Residue replacements in a minibinder against a bacterial SCP domain

The starting design is a 91-residue minibinder that lays one strand along a strand of its target, a bacterial SCP domain-containing protein, with its second helix resting on neighboring loops.

Target: MLRLTNEARSVARTCGDTAYPAVPPVMGDGRLDAAADAHAVDMGTRAYFSHTSLDGRSPGDRITAAGYAWRTYGENIAAGYGSPGAVVQGWLASAGHCRNLMNPAFTQLGVGHADVPGSPYGDYWVQNFATPAA

Starting binder: RRELIRELSRLNRQFRRAGRADVFEQAVFQIAQERARRRGRRPPPIIFFYRQDDDGDPLSEIDFSQIDLSEEDLEELLEILQELYEAVLNQ

Binder residues 46 to 52 form the strand, which makes backbone hydrogen bonds to target E75, I77 and A79. The helix faces target Y48 to T52, P120 and Y121. All structures here are predicted, and the effect of each change is computed rather than measured. Every round alters the template, the best design so far, and is compared with it.

Round 1 makes F29L+Q33K+D63E. Binder F29 rests on target Y48, F49 and Y121, binder Q33 on target P120 and Y121, and binder D63 hydrogen-bonds to target S94. The calculation strongly disfavors the combination. No reliable binding arrangement emerges, and no single replacement can be blamed.

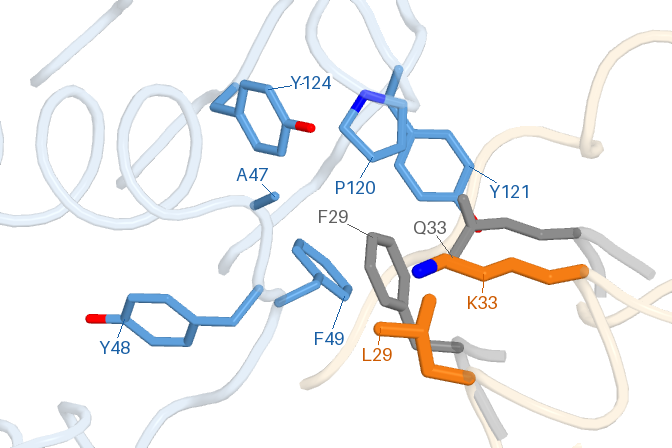
F29L and Q33K near target Y48, F49 and Y121, with old side chains gray, new ones orange and target residues blue. Throughout, dashed lines are the polar contacts of just the one model drawn; the discussion ignores those that don't recur across predictions.

Round 2 tries F29W+Q33R+F48N, changing the same helix positions and a strand residue that lies against target F49, H51 and I77. This set is heavily disfavored, and the binder's placement becomes uncertain. Losing a nonpolar ring from the strand may contribute, but that change is not isolated.

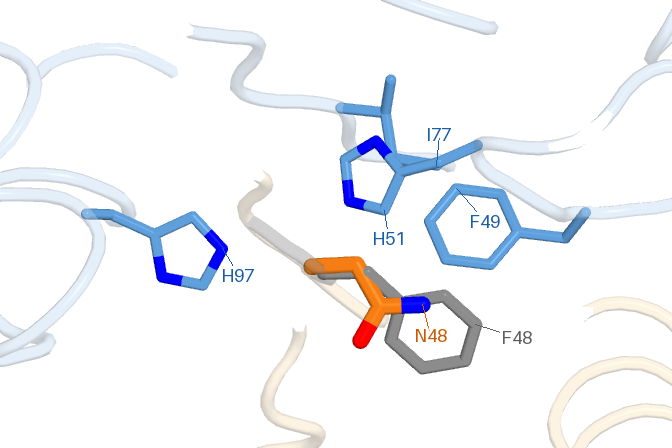
F48N beside target F49, H51 and I77.

In round 3, D22N removes the charge from a helix residue touching target T52. The calculation disfavors it. Asparagine keeps that contact and binder F29 gains one with target A47, so the contacts do not explain the decline.

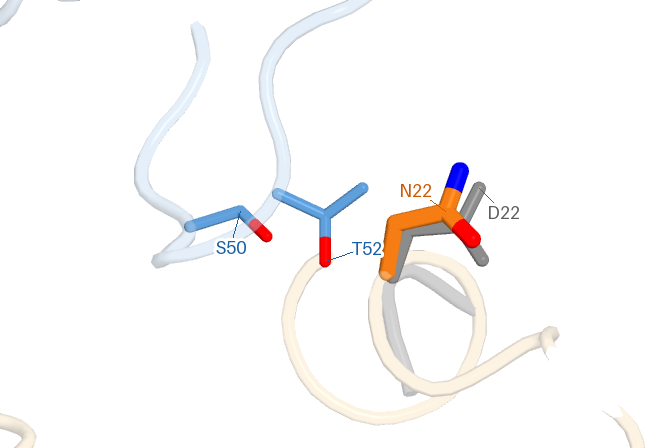
D22N beside target S50 and T52.

Round 4, Y50F, takes the hydroxyl off a strand residue lying on target H51, P59 and Y73. The calculation is indifferent, and the template stays. Phenylalanine retains these contacts and the backbone hydrogen bonds, suggesting that the hydroxyl adds little.

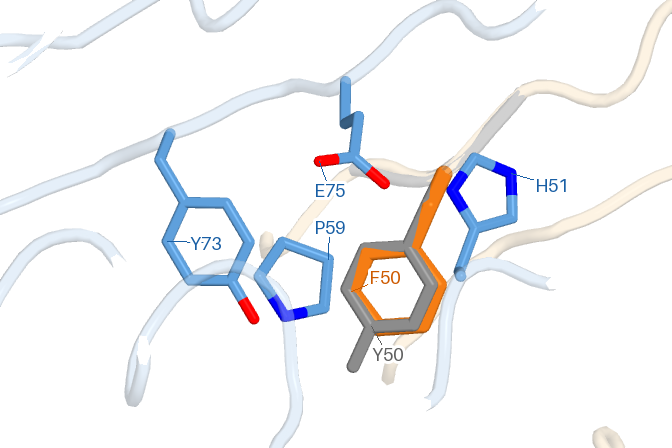
Y50F among target H51, P59 and Y73.

Round 5 makes F29G, removing the side chain that meets target Y48, F49 and Y121. It is favored by the calculation and becomes the template. Glycine only grazes target F49, but binder Q33 now hydrogen-bonds to the backbone of target A47 and Y48, and binder E25 rests against target H51. The bulky ring may have kept the helix from settling onto these loops.

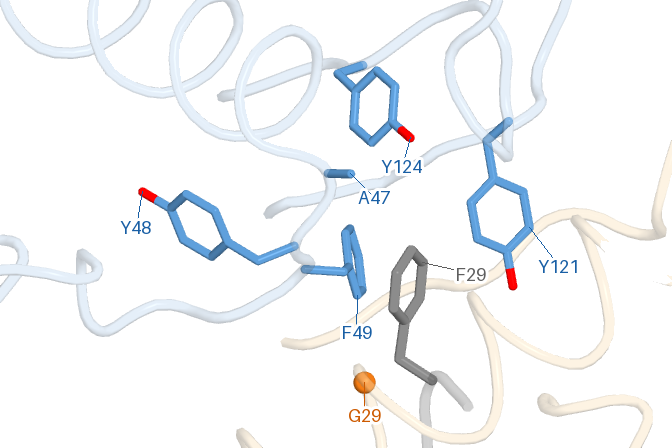
F29G facing target Y48, F49 and Y121.

Round 6 combines Q33I+P45N+F49L. Binder Q33 makes those new bonds and another to target Y124, binder P45 touches target G80 and Y81, and binder F49 covers target G96 and H97. The trio is strongly disfavored. Leucine keeps the ring's partners, but asparagine touches only target Y81 and isoleucine only target P120. The lost glutamine bonds are one possible cause.

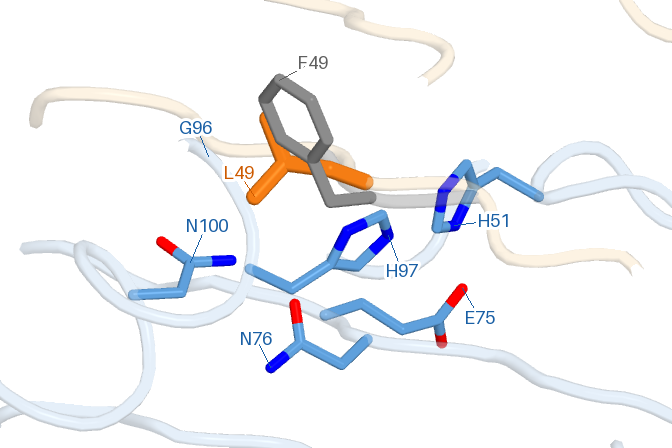
F49L near target G96, H97 and N100.

Round 7 makes F49V alone, at the strand position over target G96 and H97. The calculation disfavors it by a wide margin. Valine reaches the same residues, while binder R51 loses target F106 and binder Q52 loses a hydrogen bond to target Y73. A small, branched side chain probably covers this surface less well than a flat ring.

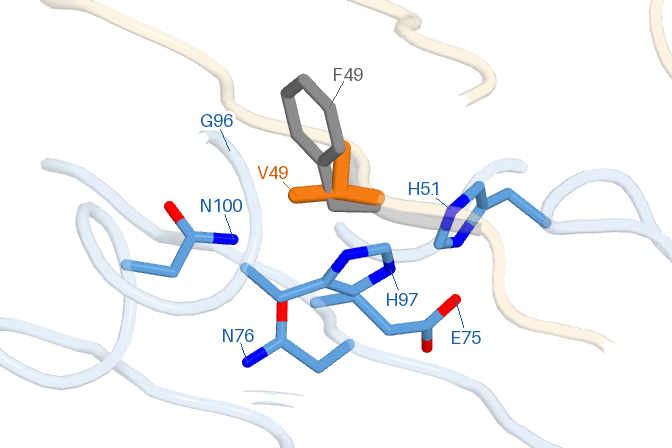
F49V near target G96 and H97.

In round 8, I46L alters a strand residue that sits against target F49 and Y121 and pairs with the backbone of target A79. It is sharply disfavored, although those contacts all survive. Isoleucine branches nearer the backbone and generally suits strands better than leucine, which may account for the difference.

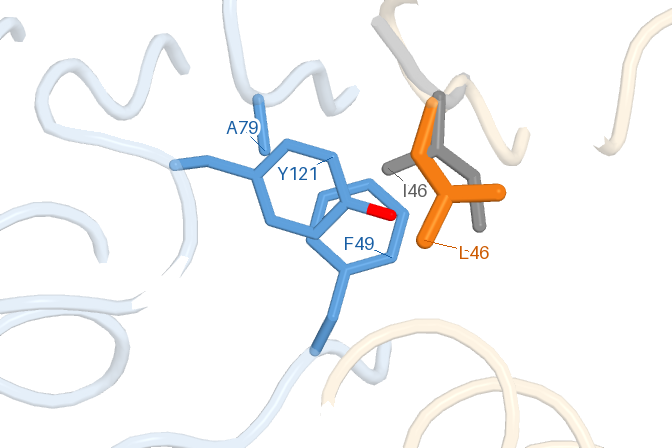
I46L among target F49, A79 and Y121.

Round 9 introduces Q33R+I47V+Q52E. Besides the hydrogen-bonding glutamine of the helix, it changes binder I47, nestled among target A78, Y81, W91 and H97, and binder Q52, which contacts target W70 and Y73. The calculation strongly disfavors the result and yields no dependable complex. The effects of two new charges and a smaller nonpolar side chain cannot be separated.

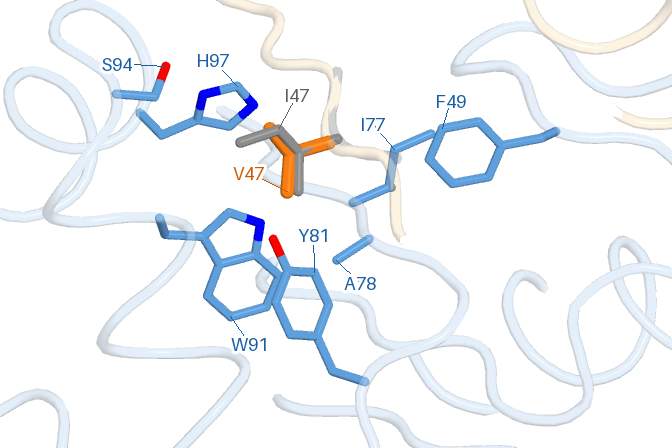
I47V among target A78, Y81, W91 and H97.

Round 10, R51E, reverses the charge of a strand residue that hydrogen-bonds to target N100 and leans on target F106. The reversal is heavily disfavored. Glutamate bonds to target N103 instead and loses both original partners, suggesting that arginine's length and hydrogen-bond donors suit this site.

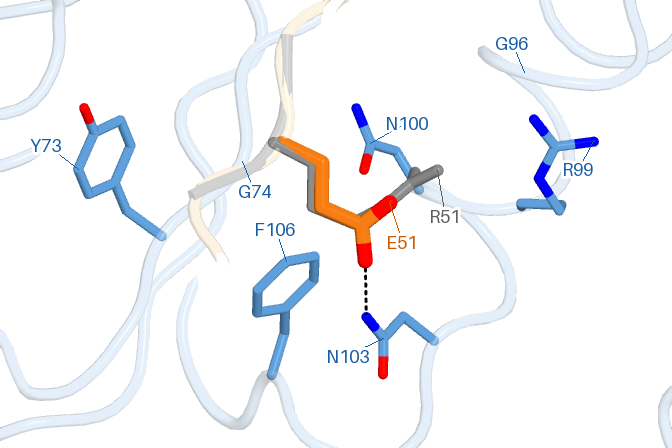
R51E near target N100, N103 and F106.

Round 11 tests Q33Y, where the glutamine bonds to target A47, Y48 and Y124. The calculation has no clear preference, so glutamine stays. Tyrosine gives up the bonds to the target backbone but keeps the one to Y124 and lies against target A47, Y48, P120 and Y121. Its ring contacts plausibly make up for the loss.

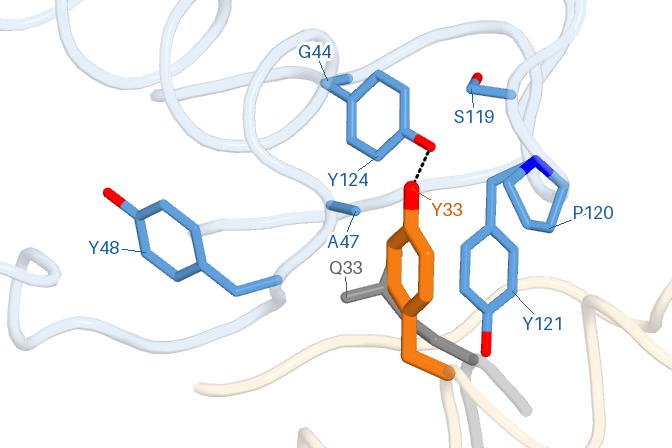
Q33Y among target A47, Y48, Y121 and Y124.

In round 12, F49H changes the binder ring covering target G96 and H97. It is strongly disfavored. Histidine keeps these contacts, but binder R51 and Q52 lose hydrogen bonds to target N100 and Y73, respectively. Together with the valine result, this suggests a need for a ring that is both large and nonpolar.

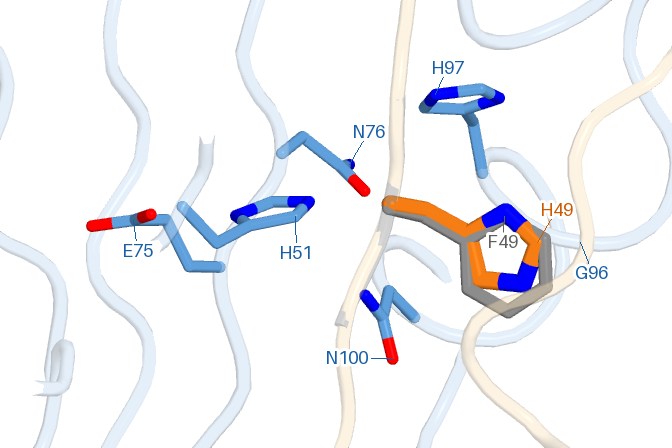
F49H near target G96 and H97.

Round 13 makes Q33R by itself, replacing the glutamine that links the helix to target A47, Y48 and Y124. The calculation disfavors it severely. Arginine touches only target P120 and Y121 and, unlike tyrosine, seems to offer nothing in exchange for the lost bonds. It may also have contributed to the losses in rounds 2 and 9.

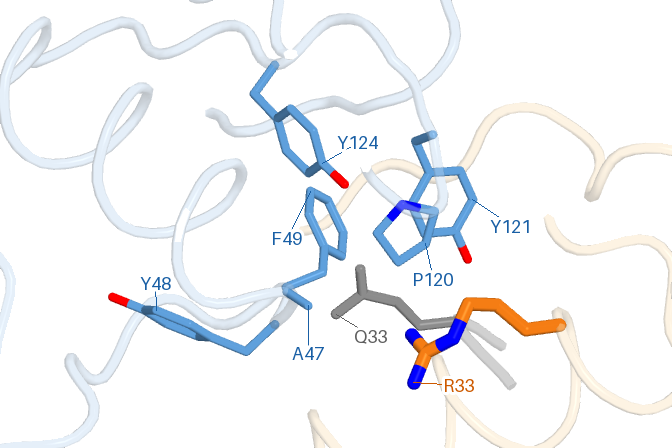
Q33R near target Y48, P120 and Y121.

Round 14 applies F49Q+Y50F+R51Y to consecutive strand residues, which contact target G96 and H97, target H51, P59 and Y73, and target N100 and F106, respectively. The set is strongly disfavored. The new glutamine bonds to target N100, while the new tyrosine retains only target F106. Since Y50F was neutral earlier, its two neighbors are the likelier causes.

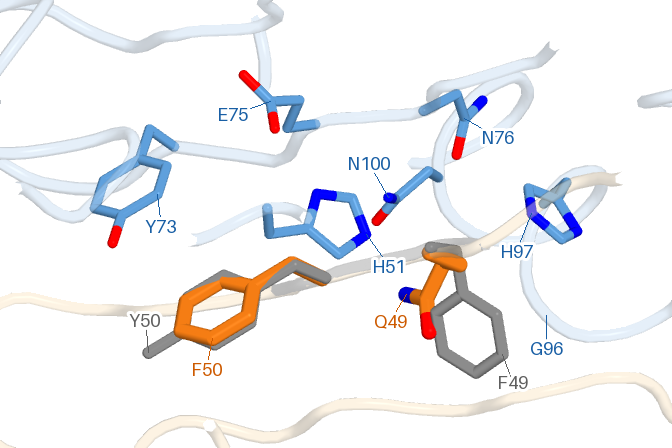
F49Q and Y50F near target H51, Y73 and H97.

Round 15 makes E25L+Q33W+I47E. Binder E25 hydrogen-bonds to target S50 and H51, binder Q33 to target A47, Y48 and Y124, and binder I47 sits against target Y81 and W91. The calculation disfavors this by a large margin and cannot place the binder with confidence. Lost hydrogen bonds and a charge among aromatic rings are both plausible reasons.

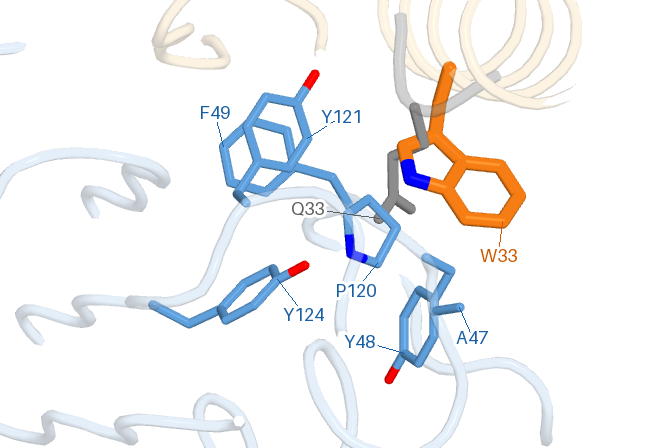
Q33W near target Y48, P120 and Y121.

Round 16, Q52I, changes the end of the strand, where glutamine touches target W70 and hydrogen-bonds to target Y73. The calculation favors it, and it joins F29G in the template. Isoleucine keeps only the backbone pairing and side-chain contact with target Y73. Its preference for strands and its nonpolar surface against that ring may outweigh the lost contacts.

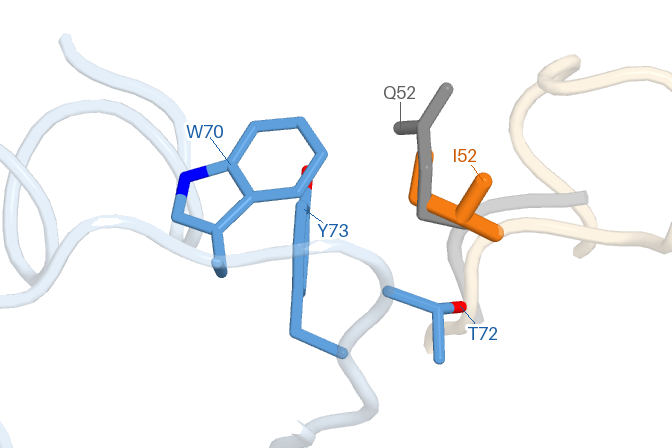
Q52I beside target W70 and Y73.

Round 17 brings A32W+P43M+F49Q. Binder A32 in the helix and P43 in the loop both meet target Y121, and binder F49 covers target G96 and H97. The combination is heavily disfavored, leaving no trustworthy model of the complex. Crowding at target Y121 or the loss of phenylalanine could be responsible.

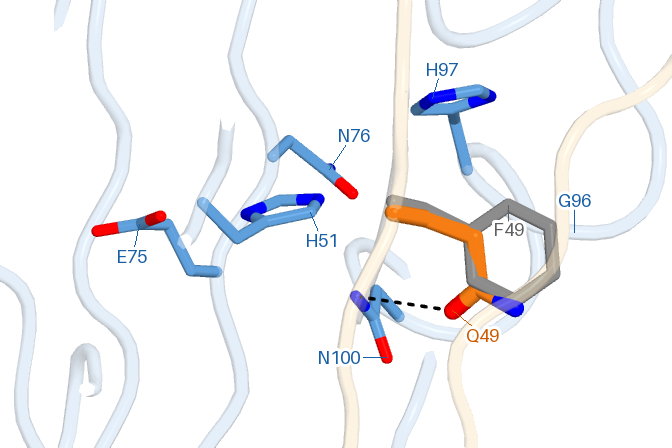
F49Q near target G96 and H97.

Round 18 repeats I46L on the updated template, where the isoleucine still meets target F49, A79 and Y121. Once more the calculation strongly disfavors it. Leucine again preserves the contacts, which points to side-chain shape or strand preference.

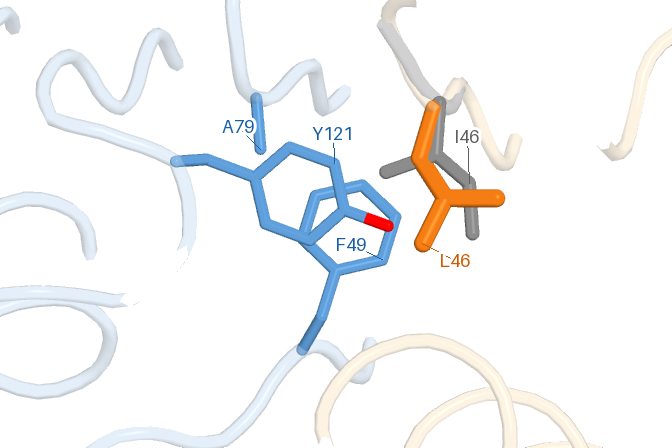
I46L beside target F49, A79 and Y121.

Round 19 makes A32I+P45K+Y50F. The backbone of binder A32 hydrogen-bonds to target Y121, binder P45 touches target G80 and Y81, and binder Y50 lies on target H51, P59 and Y73. The set is strongly favored by the calculation and becomes the template. Lysine and phenylalanine keep their predecessors' partners, while isoleucine only brushes target Y121. Binder R42 now bonds to the backbone of target Y121 and binder P43 reaches target P120, although binder Q33 leaves target Y48 and Y121. A better-seated binder loop may explain the gain, but no single replacement can be credited.

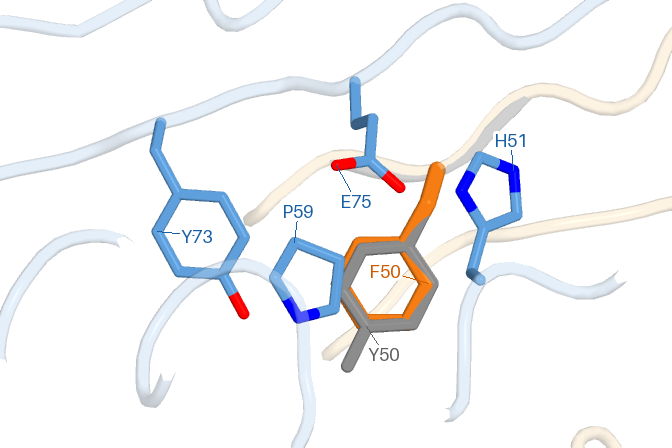
Y50F against target H51, P59 and Y73.

The best design overall carries F29G+A32I+P45K+Y50F+Q52I. The calculation favors it strongly over the start and predicts its interface with confidence.

Final binder: RRELIRELSRLNRQFRRAGRADVFEQAVGQIIQERARRRGRRPPKIIFFFRIDDDGDPLSEIDFSQIDLSEEDLEELLEILQELYEAVLNQ

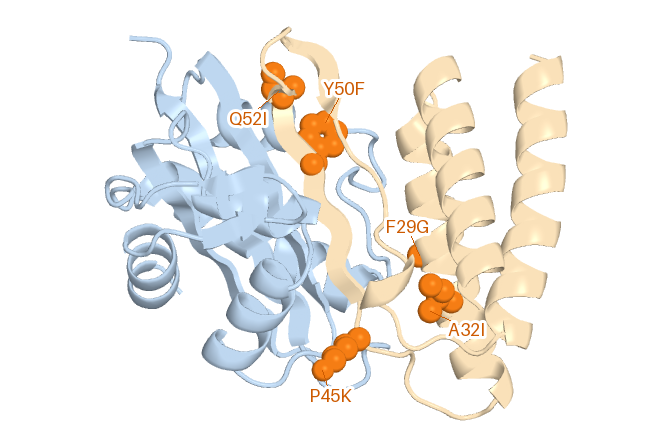
The final complex, with the target pale blue, the binder pale orange and side chains that differ from the start as orange spheres.

Against this target, the predictions favor a binder strand paired with target residues 73 to 79 and rich in nonpolar side chains. They prefer isoleucine at binder positions 46 and 52, phenylalanine at 49 over target G96 and H97, and arginine at 51 beside target N100. Position 50 accepts phenylalanine or tyrosine. Binder I47 and F48 make extensive nonpolar contacts and E25 hydrogen-bonds to target S50 and H51, though none is tested alone.

On the binder helix, the predictions favor glycine over phenylalanine at 29, apparently leaving room for glutamine at 33 to reach the loop around target A47, where tyrosine does about as well. Isoleucine at 32 and lysine at 45 are supported only together with Y50F. The replacements to avoid are leucine at 46, valine or histidine at 49, glutamate at 51, arginine at 33 and, less severely, asparagine at 22.